Designing a nanobody against an Acinetobacter thioredoxin family protein

The target, an Acinetobacter thioredoxin family protein: MSEITVLTLDNFSSAIRGEDHLDEQIAIIFFSASWCQPCKNMKLVFQKAVENMSGSKVNFGIVDIAQSPNLAQQYGIKSVPSIAIFKASELVKVIAGETTFSHLMDEFKQVFNEVR

The starting nanobody binder, numbered sequentially like the target: QVQLQESGGGLVQPGGSLRLSCAASGSIGRIANMGWYRQTPGNQRELVATISSDGDTNYADSLKGRFTISRENAENTVYLQMNSLKPEDTAIYYCKYFFYKTPSLIDFYWGQGTQVTVSS

Backbone model:
Amino acid sequence: MSEITVLTLDNFSSAIRGEDHLDEQIAIIFFSASWCQPCKNMKLVFQKAVENMSGSKVNFGIVDIAQSPNLAQQYGIKSVPSIAIFKASELVKVIAGETTFSHLMDEFKQVFNEVR
Amino acid sequence: QVQLQESGGGLVQPGGSLRLSCAASGSIGRIANMGWYRQTPGNQRELVATISSDGDTNYADSLKGRFTISRENAENTVYLQMNSLKPEDTAIYYCKYFFYKTPSLIDFYWGQGTQVTVSS
């Protein structure tokens, strides 16, 4: 089962960089807040997507923007829920708002195909 | 456009009190959450307190009992009552509001900040 890591300033850079600083590391980060109802709905969708990608070399994380306000600001995240996709430590896509499992998986496939 | 303006900051002696307010204006959607954060020189912004649309509050552990967040029901204003102020509370205090852009998406905005200085 793939794990979703709780990210703060202490471990965020490591999560998006990955092991041994490989240029191909993909990290998918869910920006959320515990009081946010659409975030609660999207968390279920995100968890399902993560389970569907068991065995992948993708780092999955979650940021609570109330507890870690600086991370959202640092990466230009202006709304929640948001899924931010990093490739080689660079932000390459933000999926803003609640969406369906199938749409989320389609977005992930597009990013994976571009990496090839 | 949403604009946030903090007020109520200033210079106060140790042990004193201040009440900060933050008023929201402009094209305001339904409020989801509001909060106060603070920043000292050379450091990142840190949580002080939040209050949800349902009135649920959350405080930084170190400030529990000295600071109280509240809001006006019919207004787009949040308050921070700060009691028993210490020099360590000296910072720029920022409000942050969260508004529904759609039922499935919440935007958030920072205020401009107000200085609080606690010194003898």

All structures and effects described here are computed predictions, untested by experiment.

Problem. The starting nanobody is the first working design. Its Ala32 grazes target Trp35, and its Asn33 rests against the same ring. What does substituting Ala32 to Trp and Asn33 to Phe do to binding?

Solution. It greatly weakens predicted binding, and no reliable complex emerges. Two rigid rings may crowd the space beside Trp35. Both substitutions are dropped.

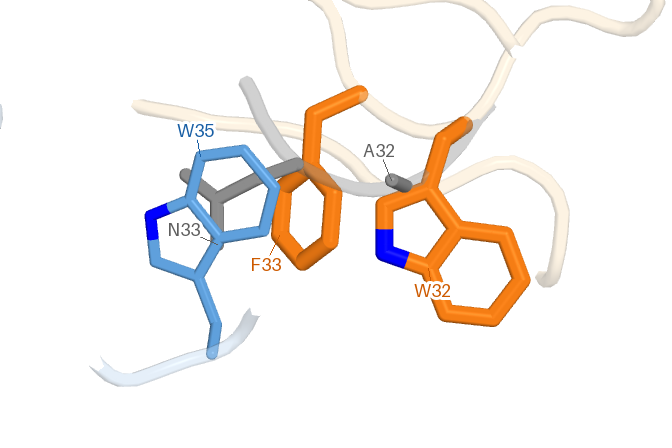
Ala32 to Trp and Asn33 to Phe near target Trp35, with old side chains gray, new ones orange and target residues blue. The close-ups each come from a single predicted structure, whose polar contacts are dashed; the text goes by what most predictions agree on, which may be fewer bonds.

Problem. In the binder's CDR3 loop, Phe98 touches target Trp35 and Ile65. Binder Phe108 contacts target Ile65, Ala72, Ile77, Lys78 and Ser79, with a backbone hydrogen bond to Lys78. Predict the outcome of Phe98 to Ile and Phe108 to Gln on complex formation.

Solution. Complex formation is predicted to be strongly disfavoured, with no dependable placement. The largely nonpolar surface around Ile65 probably needs the cover these rings provide. The working design stands.

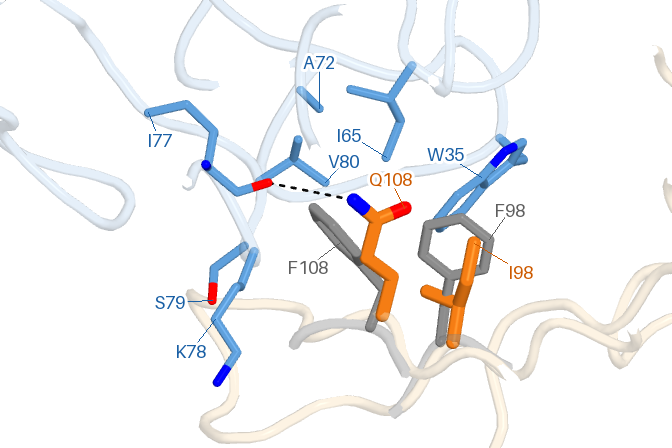
Phe98 to Ile and Phe108 to Gln, with target Trp35, Ile65 and Ile77.

Problem. Binder Asn33 and Phe98 both touch target Trp35, and Phe98 also reaches Ile65. Briefly: Asn33 to Val with Phe98 to Tyr, and binding?

Solution. The pair is predicted to impair it and is discarded. Both new residues meet Trp35, but Tyr98 misses Ile65. That lost contact may matter, though either substitution could be responsible.

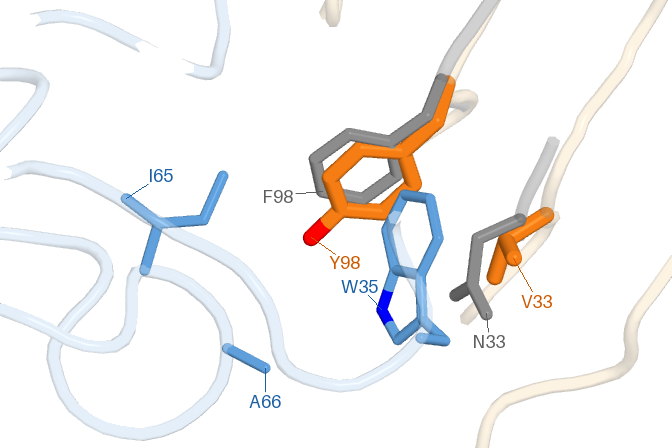
Asn33 to Val and Phe98 to Tyr, with target Trp35, Ile65 and Ala66.

Problem. Binder Leu105 lies against target Ser79, Ala96 and Gly97. Binder Ile106 touches target Trp35, Cys36, Pro38 and Val80, bonding to Val80 backbone to backbone. Is it true that Leu105 to Ile and Ile106 to Leu would leave binding unaffected?

Solution. Yes, predicted binding is essentially unaffected, and the working design stays. Ile105 touches only Gly97, while Leu106 stops packing against Val80 but keeps the hydrogen bond. Binder Ser104 loses its packing with target Glu98, and binder Phe108 its bond to target Lys78. Similar hydrophobic bulk may suffice despite these losses.

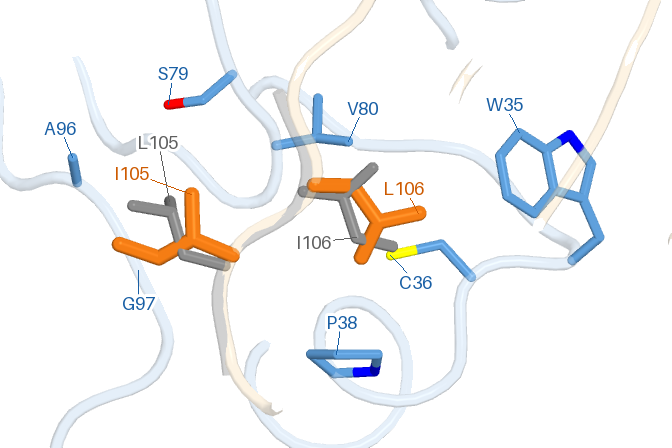
Leu105 to Ile and Ile106 to Leu, with target Trp35, Pro38, Val80 and Gly97.

Problem. Binder Phe98 and Phe108 flank target Ile65. What does substituting Phe98 to Ser and Phe108 to Arg do to binding?

Solution. It sharply weakens modelled binding, leaving no trustworthy arrangement. A small polar group and a charged one are probably poor partners for this nonpolar patch. Neither is kept.

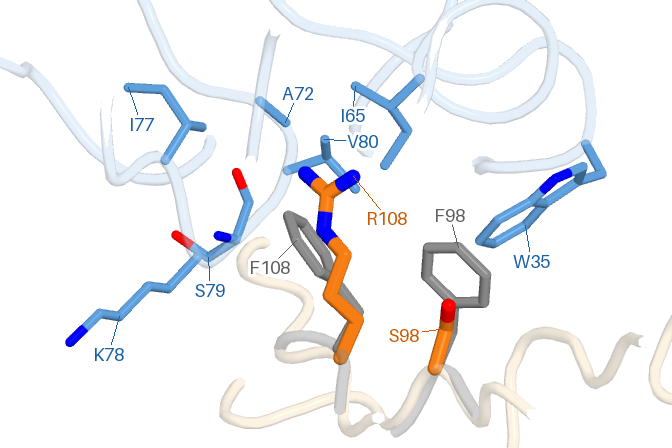
Phe98 to Ser and Phe108 to Arg, overlaid on the earlier pose, with target Trp35, Ile65 and Ile77.

Problem. Binder Asn58, in CDR2, only brushes target Gln67. Binder Ser104 touches target Glu98 and shares a backbone hydrogen bond with it. Predict the outcome of Asn58 to Asp and Ser104 to Gly on complex formation.

Solution. Complex formation is predicted to be favoured, and this becomes the working design. Asp58 makes no lasting contact, and Gly104 keeps only the backbone bond. The contacts do not explain the gain.

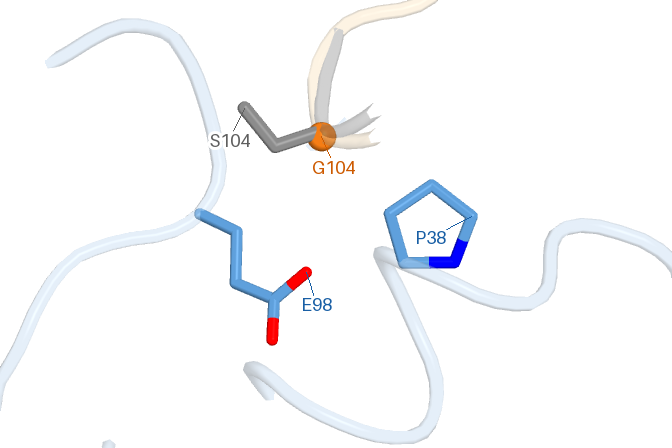
Ser104 to Gly, with target Pro38 and Glu98.

Problem. Binder Gly104 holds target Glu98 through the backbone alone, while binder Phe108 covers the patch around target Ile65 and Ile77. Briefly: Gly104 to Lys with Phe108 to Trp, and binding?

Solution. The pair improves predicted binding and joins the working design. Lys104 adds packing against Glu98. Trp108 keeps the old ring's neighbours and reaches target Val80, though the backbone bond to target Lys78 goes. Binder Asp58 now hydrogen-bonds to target Gln67. A broader ring and a positive charge near a glutamate could each help.

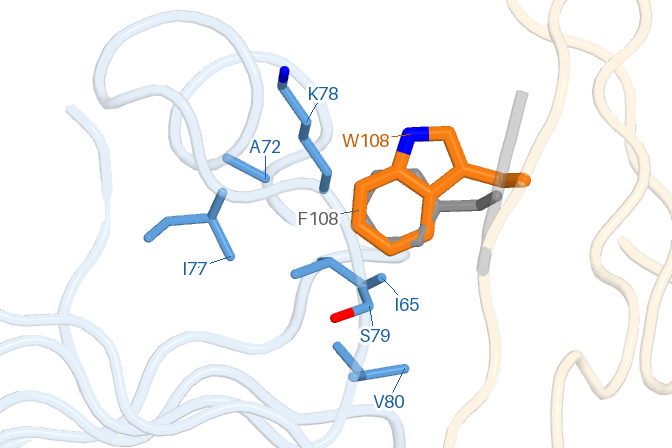
Phe108 to Trp, with target Ile65, Ile77, Lys78 and Val80.

Problem. Binder Ile106 sits among target Trp35, Cys36, Pro38 and Val80, while binder Asp107 skims target Lys78 and Ser79. Is it true that Ile106 to Ser and Asp107 to Asn would leave binding unaffected?

Solution. No, predicted binding drops steeply, with no convincing complex, and the pair is rejected. Serine probably leaves a hydrophobic hollow unfilled, although losing the charge at 107 may contribute.

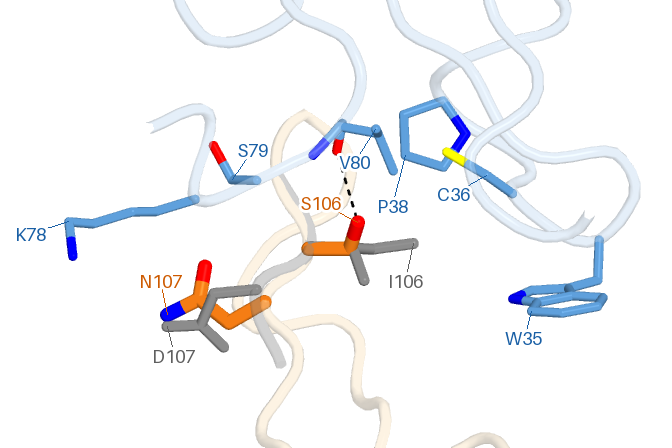
Ile106 to Ser and Asp107 to Asn, with target Trp35, Pro38, Lys78 and Val80.

Problem. Binder Tyr100 leans on target Pro38, and binder Asp107 hardly reaches target Lys78 and Ser79. What does substituting Tyr100 to Gly and Asp107 to Tyr do to binding?

Solution. It weakens predicted binding, so the working design stands. Gly100 has no stable contact, while Tyr107 settles against Ser79. Glycine may loosen the loop, or the acid near Lys78 may be missed.

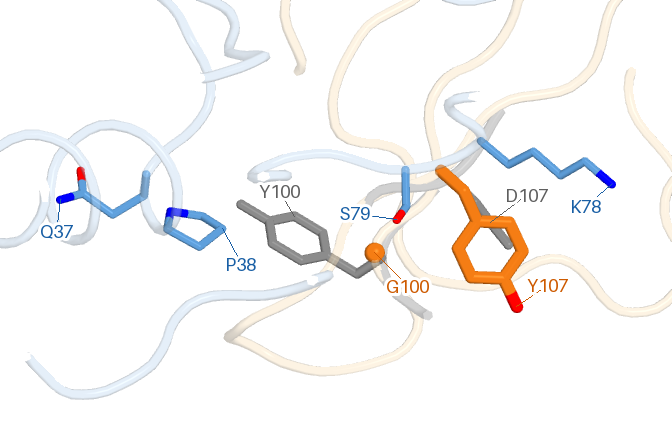
Tyr100 to Gly and Asp107 to Tyr, with target Pro38, Lys78 and Ser79.

Problem. Binder Asn33 touches target Trp35, and binder Lys104 lies along target Glu98. Predict the outcome of Asn33 to Lys and Lys104 to Glu on complex formation.

Solution. Complex formation is predicted to be heavily disfavoured, and neither is retained. Both positions keep their contacts, though binder Asp58 loses its bond to target Gln67. Repulsion between Glu104 and Glu98 is a plausible cause, but Lys33 cannot be excluded.

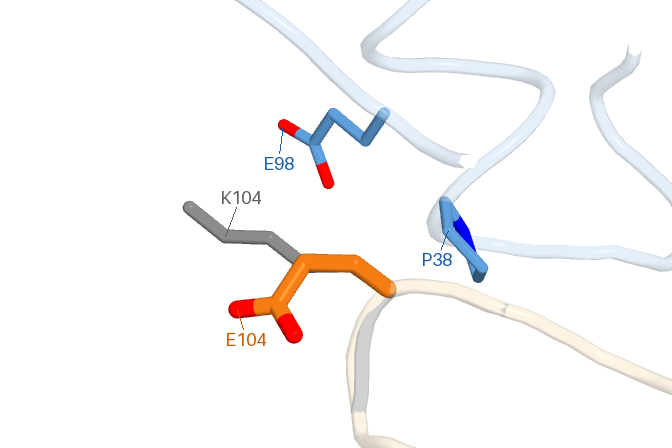
Lys104 to Glu, with target Pro38 and Glu98.

Problem. Binder Phe98 and Ile106 both contact target Trp35, with Phe98 also on Ile65 and Ile106 on Cys36, Pro38 and Val80. Briefly: Phe98 to Asn with Ile106 to Phe, and binding?

Solution. The pair severely impairs predicted binding and is set aside. The nanobody docks differently: Asn98 bonds to the backbone of target Asn52 and Ser54, and Phe106 meets target Met53, Gly55, Ser56 and Phe112. The original site may need a ring at 98, or lack room for one at 106.

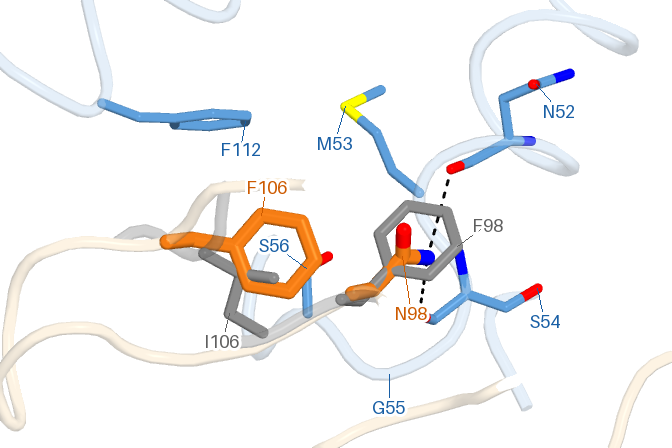
Phe98 to Asn and Ile106 to Phe, with the old binder overlaid on the new pose near target Asn52, Met53, Ser54 and Phe112.

Problem. Binder Asn33 contacts target Trp35, and binder Phe98 spans Trp35 and Ile65. Is it true that Asn33 to Arg and Phe98 to Tyr would leave binding unaffected?

Solution. No, predicted binding rises, giving a new working design. Arg33 lies against Trp35, and Tyr98 keeps both partners. Elsewhere, binder Ala32 loses its packing on Trp35, and hydrogen bonds from binder Arg45 and Asp58 to target Asn70 and Gln67, respectively, disappear. Tyr98 fared worse alongside Val33, which suggests that arginine matters, perhaps by laying its flat, charged tip against the tryptophan ring.

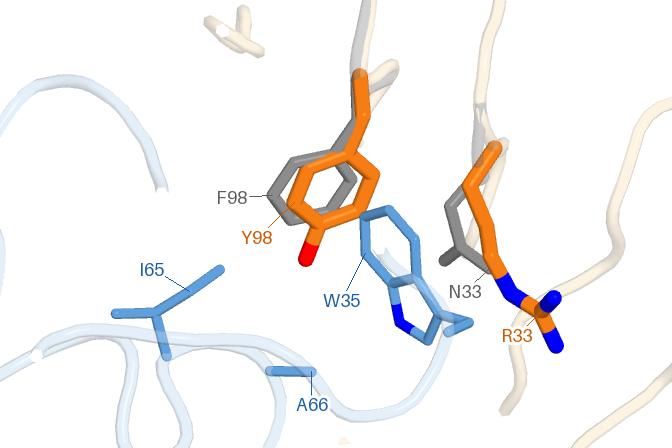
Asn33 to Arg and Phe98 to Tyr, with target Trp35, Ile65 and Ala66.

Problem. Binder Arg33 and Tyr98 now share target Trp35, with Tyr98 also touching Ile65. What does substituting Arg33 to Leu and Tyr98 to Phe do to binding?

Solution. It weakens computed binding, so Arg33 and Tyr98 remain. Leu33 and Phe98 keep the same partners, and binder Ile106 regains packing on Trp35. Hydrophobic contact alone seemingly cannot replace arginine's charge, tyrosine's hydroxyl, or both.

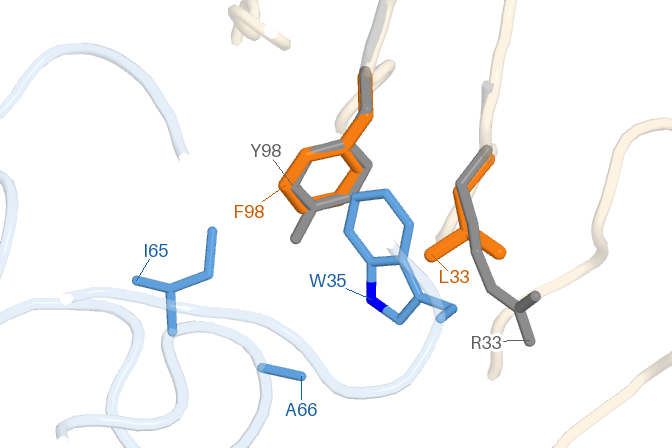
Arg33 to Leu and Tyr98 to Phe, with target Trp35, Ile65 and Ala66.

Problem. Binder Asp58 is just within reach of target Gln67. Binder Trp108 covers target Ile65, Ile77, Lys78, Ser79 and Val80. Predict the outcome of Asp58 to Leu and Trp108 to Ile on complex formation.

Solution. Complex formation is predicted to be greatly disfavoured, and both are dropped. Leu58 finds no lasting partner. Ile108 restores the backbone bond to Lys78 but loses Ile77 and Val80, and binder Gln44 loses its bond to target Asn70. Isoleucine is probably too small to span the patch.

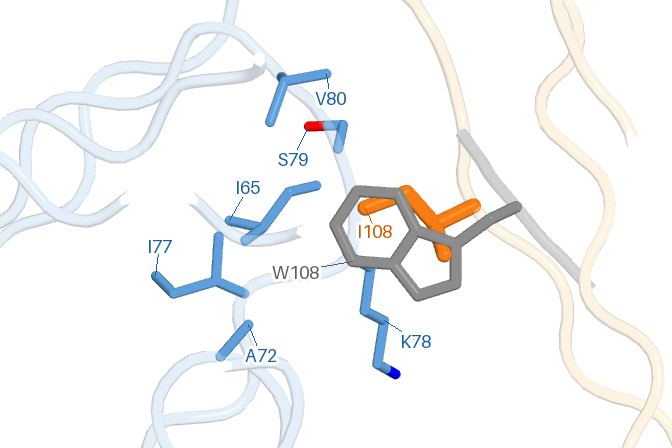
Trp108 to Ile, with target Ile65, Ile77, Lys78 and Val80.

Problem. Binder Ala32 grazes target Trp35, and binder Tyr100 rests on target Pro38. Briefly: Ala32 to Ser with Tyr100 to Asp, and binding?

Solution. No notable effect is predicted, and the working design stays. Ser32 remains marginal, while Asp100 has no consistent contact. The ring on Pro38 therefore appears dispensable.

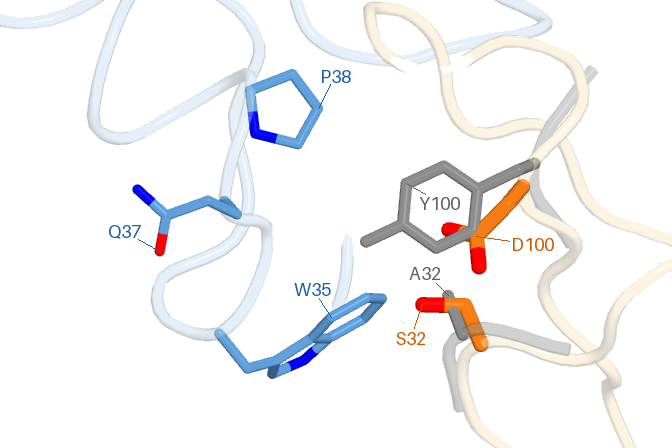
Ala32 to Ser and Tyr100 to Asp, with target Trp35, Gln37 and Pro38.

Problem. Binder Lys104 lies against target Glu98, and binder Trp108 stretches from target Ile65 to Val80. Is it true that Lys104 to His and Trp108 to Phe would leave binding unaffected?

Solution. No, predicted binding drops, and neither is adopted. His104 adds a hydrogen bond to Glu98, and Phe108 recovers the backbone bond to target Lys78 but loses Val80. Binder Tyr98 leaves Ile65, while binder Ile106 gains target Trp35. Extra hydrogen bonds apparently cannot offset a smaller ring or a weaker positive charge.

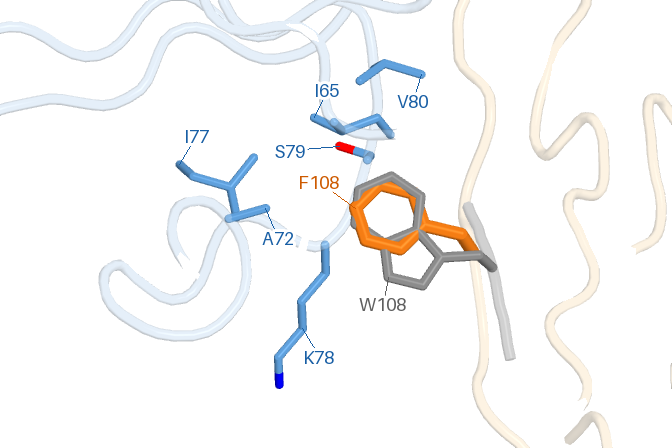
Trp108 to Phe, with target Ile65, Ile77, Lys78 and Val80.

Problem. Binder Asp58 brushes target Gln67. Binder Ile106 touches target Cys36, Pro38 and Val80, with a backbone bond to Val80. What does substituting Asp58 to Glu and Ile106 to Val do to binding?

Solution. Nothing notable; predicted binding holds steady, and the working design is unchanged. Glu58 hydrogen-bonds to Gln67, and binder Arg45 regains its backbone bond to target Asn70. Val106 keeps only its Val80 contacts. Gains and losses may cancel.

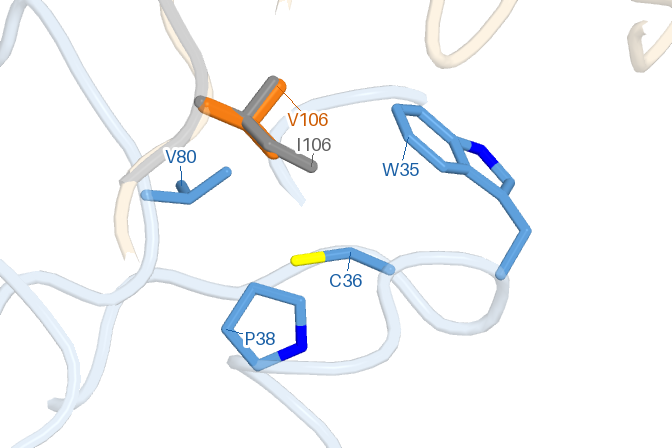
Ile106 to Val, with target Trp35, Cys36, Pro38 and Val80.

The best design overall carries Asn33 to Arg, Asn58 to Asp, Phe98 to Tyr, Ser104 to Lys and Phe108 to Trp. It is predicted to bind far better than the start, with a confidently modelled interface.

Its sequence: QVQLQESGGGLVQPGGSLRLSCAASGSIGRIARMGWYRQTPGNQRELVATISSDGDTDYADSLKGRFTISRENAENTVYLQMNSLKPEDTAIYYCKYYFYKTPKLIDWYWGQGTQVTVSS

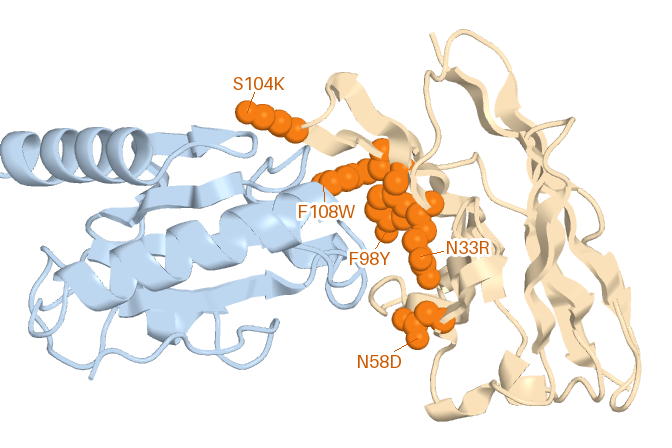
The final complex, with the target pale blue, the binder pale orange and substituted side chains as orange spheres.

The predictions favour a binder whose CDR3 covers the target's nonpolar surface: a large ring at 108, preferably Trp, over Ile65, Ile77 and Val80, and an aromatic at 98 across Trp35 and Ile65, best as Tyr alongside Arg33. They favour an aliphatic side chain at 105 and at 106, with Lys at 104, and backbone bonds from 104 and 106 to target Glu98 and Val80. Binder framework residues Tyr37 and Trp110 on target Pro69, and Gln44 on target Leu9 and Asn70, complete the interface but were never varied. Binder position 100 looks more forgiving, and 58 accepts either acid.

Since substitutions came in pairs, the cautions are inferences. On the binder, the predictions argue against nonaromatic residues at 98 or 108, Ser or Phe at 106, bulky rings at both 32 and 33, and a negative charge at 104 facing the target's Glu98.